The starting design is a 120-residue nanobody against a TonB C-terminal domain-containing protein from Bacteroidota.

Target sequence: MKNITKTILMSLILFLSISANAQKTPYYNTQEQAIEAAYIAFDNEMNSGELKEWATSKGIKGSYTFDITIGGKKGEVYTVSTIERSEDGEIGHQNSLKNYVKLMRMPFKLPKDRSYKFRYEFKF

Starting nanobody: QVQLQESGGGLVQAGGSLRLSCAASGRTDGILTMAWFRQTPGKEREFVAAIALITGSTLYADSVKGRLTISRGNAKNTVSLQMNVLKPDDTAVYYCAARDVDTPGPYSYWGQGTQVTVSS

Folding the sequences together gives this model.
């Protein structure tokens, strides 16, 4: 519990830094805009972000494909549904990753009355 | 179904500049993001920069921030990488990559690569 809370706090600090560097928090209200921006945000986390650091510290191996739904003015992750796990993946790592992703915030705003679904593969 | 062609690589002195270009052709309607990766022998491909084609959002690896700039080109489905203040460590094969709406996960389309060599 304490480690999860510390991870969430570090994620929020990182996202705030990215938002400040972008000048303004963008607002997107079409599926293509939202999905494009989500791919960039997750690519950032996998390249050098806090998610990658957290996953490395947990020894996560394999790849995990989820359907992710996002929305709201805070860029919330509403749902994370498992689609596929690679042979060298582990169910415990899958569950931990799902929980991590569920608590993430997108660095952009979305409408309150809609959600946007996209599929993302996390490869470690 | 999508072909990517890089251009603009070459030999440059340290501190110099190069501009790489990548053009996508074929069935490009669904391309959402384009990116540059680079690879040195014996290592995995390293992310350099990405751009969302509709929103213009960009992302850079920390190692290249402030020196390399990705932008959408004048032609549709073209991106460029302006490379300034080049260092010998920037020597690599640079690959253009693209992700479309129908292929979730890693970038699905890759170019053949263009060599960038930075001499001391």

All structures and binding outcomes here are computed, not measured. Numbering runs sequentially along each chain, not by an antibody scheme.

The nanobody sits along a target helix. Its CDR2 loop surrounds target E36, hydrogen bonding to it through the backbone of L53, I54 and T55 and the side chain of T55. From CDR1, L32 and T33 lean on the helix. In CDR3, R99 and Y107 engage target D43, while P104 and P106 reach a target strand at R119 and E121. Each step swaps binder residues in the parent, the best design so far.

## Step 1: positions 53 and 99

When introduced together, L to I at position 53 and R to Y at position 99 impair predicted binding. In the parent, R99 lies against target Y39 and forms a salt bridge with D43. Tyrosine cannot supply that charge, but the variant has no reliable pose, and either swap could be responsible.

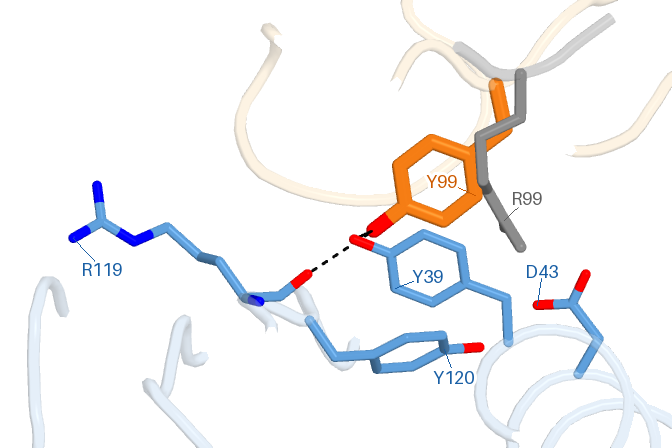
R to Y at position 99 near target Y39, D43, R119 and Y120, with the old side chain gray, the new one orange and target residues blue. In every panel, a dashed line is a polar contact in that particular model; a bond that most other predictions lack is treated as absent in the text.

## Step 2: position 99

Swapped into the parent, R to H at position 99 weakens modelled binding. Again the placement is uncertain. Histidine is shorter than arginine and mostly neutral, so it probably cannot sustain the salt bridge to target D43.

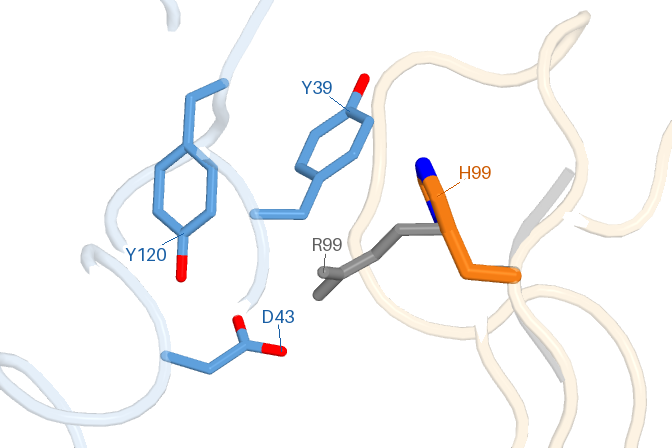
R to H at position 99, overlaid on the parent's pose near target Y39, D43 and Y120.

## Step 3: positions 32 and 52

The variant with L to Y at position 32 and A to S at position 52 shows a predicted affinity loss. The parent's L32 touches target I35, E36 and Y39, and its A52 sits against E36. Both swaps add size and polarity, but without a dependable pose the cause stays open.

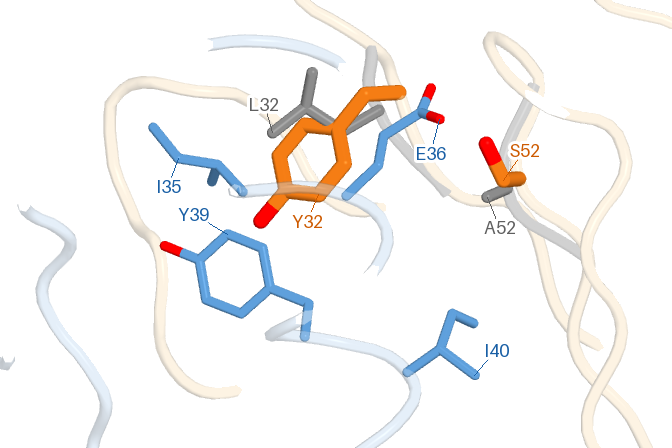
L to Y at position 32 and A to S at position 52, overlaid on the parent's pose near target I35, E36 and Y39.

## Step 4: positions 32 and 101

A quick pass on L to A at position 32 with V to P at position 101: predicted binding improves greatly. A32 only grazes target E36 and Y39, while P101 rests on Y39, where valine had no consistent contact. Binder S57 gains target I40, and binder P106 leaves E121. Less bulk and a stiffer CDR3 may both help the nanobody settle. This becomes the parent.

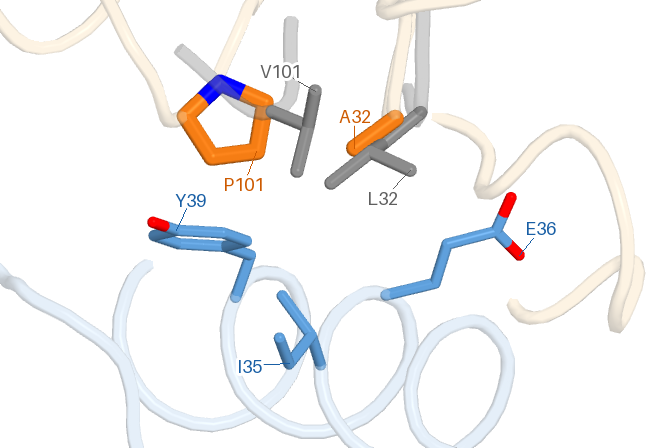
L to A at position 32 and V to P at position 101, beside target I35, E36 and Y39.

## Step 5: position 106

P to G at position 106 makes predicted binding much stronger. The parent's proline lies against target K123, whereas glycine only brushes E121. However, neighbouring G105 gains a backbone-to-backbone hydrogen bond with target E121, and binder A32 closes onto Y39. Glycine's flexibility plausibly lets the loop fit the strand. The swap is kept.

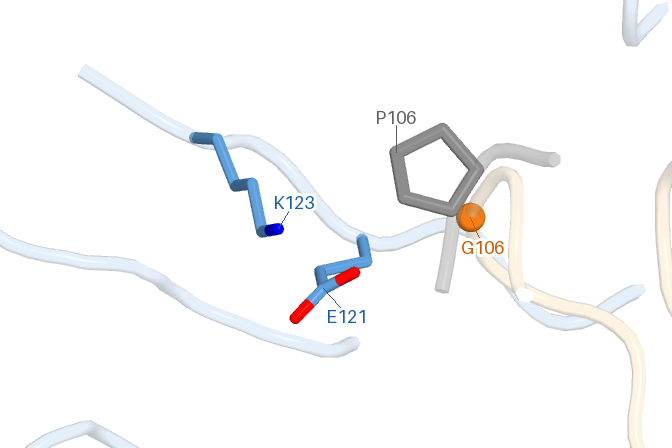
P to G at position 106, beside target E121 and K123.

## Step 6: positions 104 and 105

When introduced into this binder, P to S at position 104 and G to P at position 105 improve computed binding. P104 skims target Y39 and R119; S104 has no lasting contact. P105 trades glycine's hydrogen bond for packing across target R119, Y120 and E121. Binder A32 eases off Y39, and Y107 loses its bond to target D43. The new packing may compensate, though neither swap is tested alone. Both carry forward.

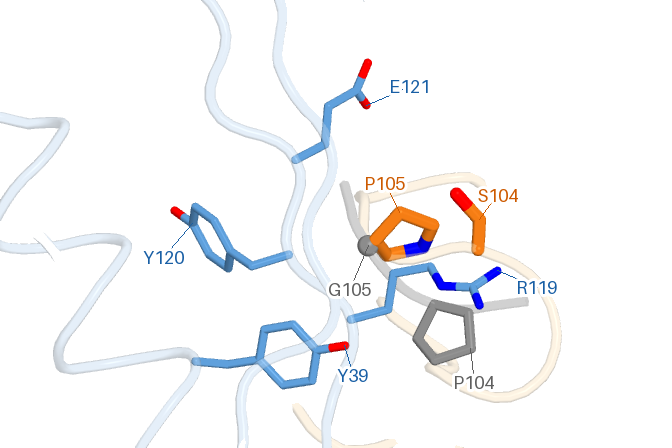
P to S at position 104 and G to P at position 105, beside target Y39, R119, Y120 and E121.

## Step 7: position 55

Swapped into the parent, T to N at position 55 impairs predicted binding. Asparagine keeps the hydrogen bonds to target E36 and the contact with Y28, but packs against E36 instead of Q33. Threonine's branched shape may fit better, so T55 stays.

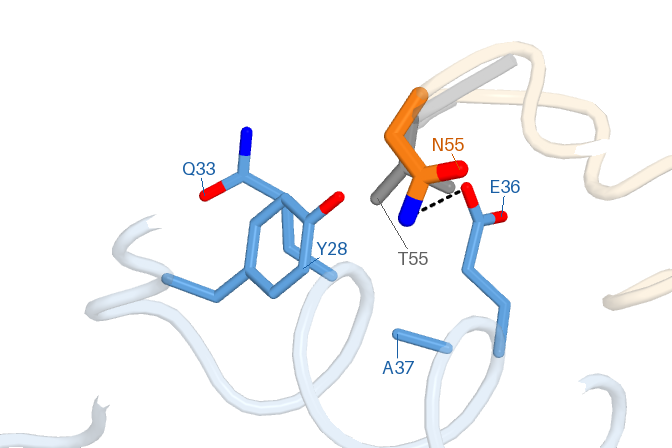
T to N at position 55, among target Y28, Q33, E36 and A37.

## Step 8: position 32

The variant with A to I at position 32 shows a predicted affinity loss. Alanine hardly reaches target E36; isoleucine presses on E36 and Y39, and binder Y107 regains its bond to D43. These added contacts do not explain the loss, though it fits a preference for a small residue here.

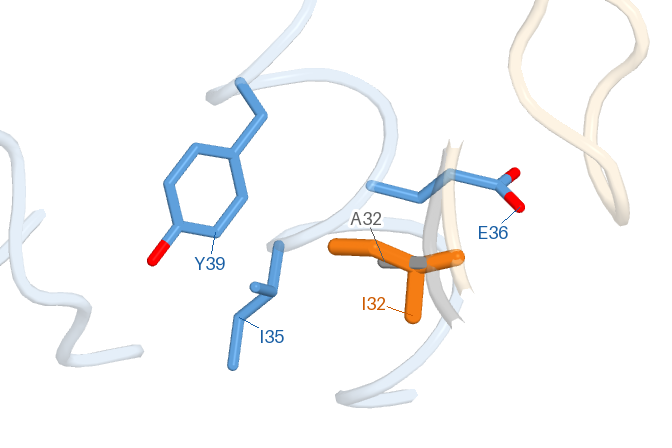
A to I at position 32, beside target I35, E36 and Y39.

## Step 9: positions 101 and 105

A quick pass on P to V at position 101 with P to G at position 105: the pair seems binding-neutral in the model. V101 only brushes target I35 and Y39, and G105 exchanges strand packing for the backbone bond to E121. Binder A32 and Y107 recover target Y39 and D43, respectively. The two arrangements appear comparable, and the parent keeps its prolines.

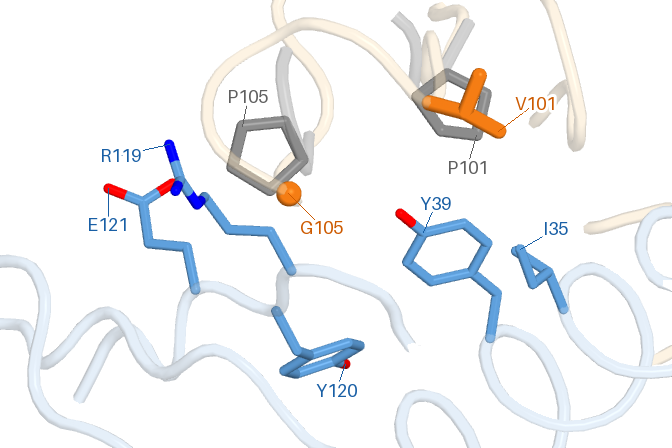
P to V at position 101 and P to G at position 105, near target I35, Y39 and R119 to E121.

## Step 10: position 52

A to W at position 52 makes predicted binding much weaker. Alanine tucks against target E36, and the tryptophan variant finds no convincing placement. The large ring probably crowds the spot where CDR2 grips that glutamate.

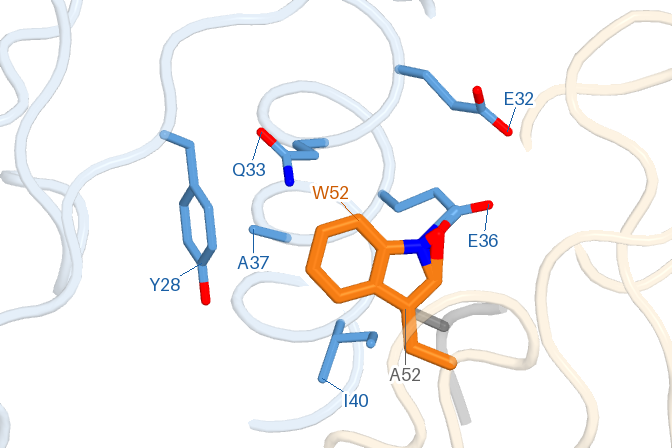
A to W at position 52, among target Y28, Q33, E36 and I40.

## Step 11: position 59

When introduced into this binder, L to F at position 59 sharply impairs modelled binding. Phenylalanine retains leucine's contacts with target D43 and N44 and adds N47, so the contacts alone do not account for the drop. A rigid aromatic ring may suit this polar stretch poorly.

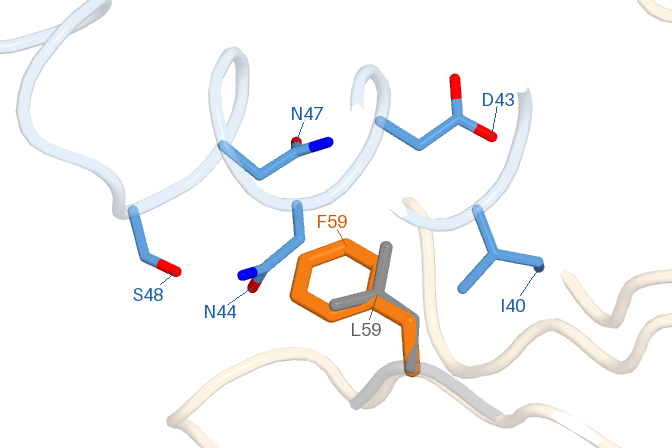
L to F at position 59, beside target D43, N44 and N47.

## Step 12: positions 57 and 99

Swapped into the parent, S to E at position 57 and R to S at position 99 severely weaken predicted binding. S57 hydrogen bonds to target Y28 and touches I40, while R99 pairs with target D43. No trustworthy pose emerges. Adding a negative charge and removing a positive one could both hurt against this acidic helix.

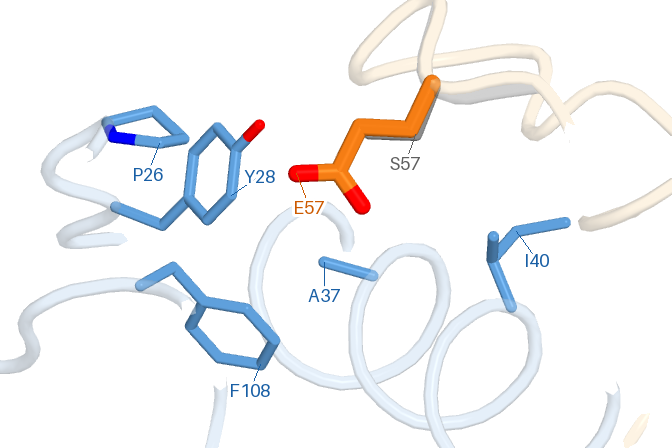
S to E at position 57, overlaid on the parent's pose near target Y28, A37 and I40.

## Step 13: positions 57 and 105

The variant with S to V at position 57 and P to G at position 105 shows a large predicted affinity loss. Valine lacks the hydroxyl for bonding to target Y28 and scarcely meets Y28 or I40. G105 again trades strand packing for the bond to target E121. Since G105 is tolerated in step 9, V57 is the likelier cause, though it is not isolated.

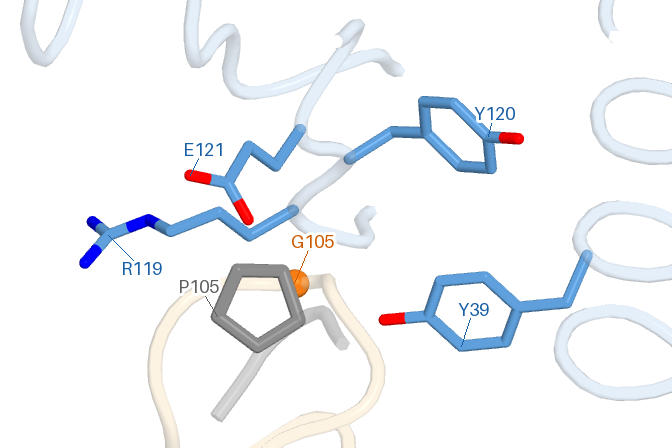
P to G at position 105, beside target Y39, R119, Y120 and E121.

## Step 14: position 101

A quick pass on P to W at position 101: it seems to hurt predicted binding badly. Tryptophan lies on target E32 and I35 instead of Y39. Binder P105 loses target Y120 but gains a backbone bond to E121, while A32 and Y107 regain target Y39 and D43. The bulky ring may shift CDR3 into a poorer fit despite these gains.

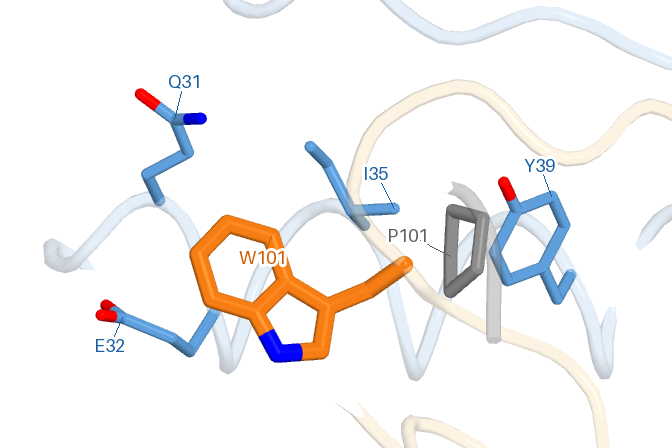
P to W at position 101, near target Q31, E32, I35 and Y39.

## Step 15: position 105

P to L at position 105 makes computed binding weaker. Leucine keeps target R119 but loses Y120 and E121. It offers neither proline's broad packing nor glycine's backbone bond, which may explain the decline.

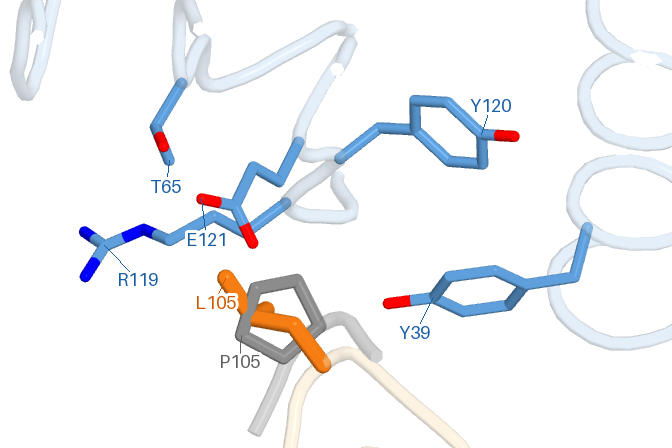
P to L at position 105, beside target R119, Y120 and E121.

## Step 16: position 33

When introduced into this binder, T to S at position 33 impairs predicted binding. Threonine rests against target I40, which serine only grazes. The missing methyl group probably supplies useful hydrophobic contact.

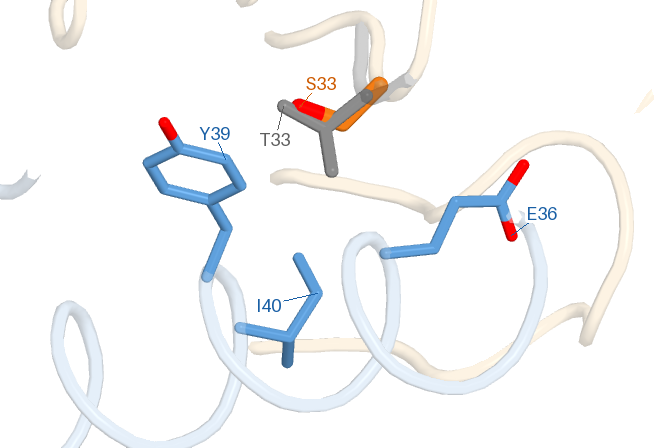
T to S at position 33, beside target E36, Y39 and I40.

## The best design and what the target favors

The best design comes from step 6 and is predicted to bind far better than the start, with a confidently modelled interface. It carries A32, P101, S104, P105 and G106.

Final nanobody: QVQLQESGGGLVQAGGSLRLSCAASGRTDGIATMAWFRQTPGKEREFVAAIALITGSTLYADSVKGRLTISRGNAKNTVSLQMNVLKPDDTAVYYCAARDPDTSPGYSYWGQGTQVTVSS

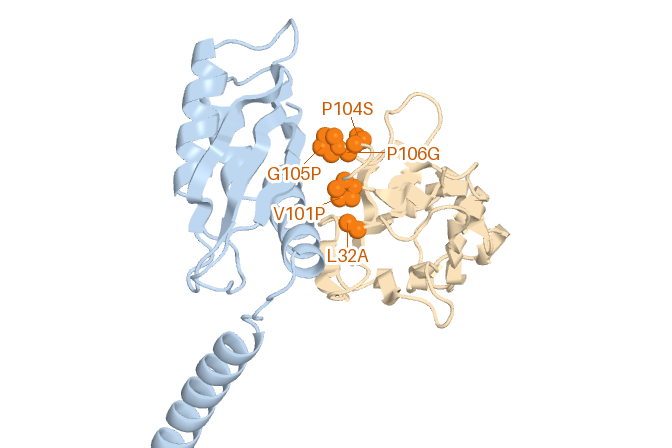
The final complex, with the target pale blue, the binder pale orange and side chains that differ from the start as orange spheres.

The predictions favor a binder that holds both acidic anchors on the target helix: E36 through the backbone of binder residues 53 to 55 and the T55 hydroxyl, and D43 through the long, positive R99. Around them, they favor compact side chains: alanine at 32 and 52, threonine at 33 against target I40, and probably serine at 57 for target Y28. Leucine is preferred to phenylalanine at 59, and framework F47 and Y60 meet target N47.

In CDR3, the models favor a flexible G106, with P101 on target Y39 and P105 across target R119 to E121, although V101 with G105 does about as well. They disfavor replacing R99, enlarging position 32, putting leucine at 105, and especially placing bulky aromatics at 52, 59 or 101. On this surface, extra contacts do not reliably mean stronger predicted binding.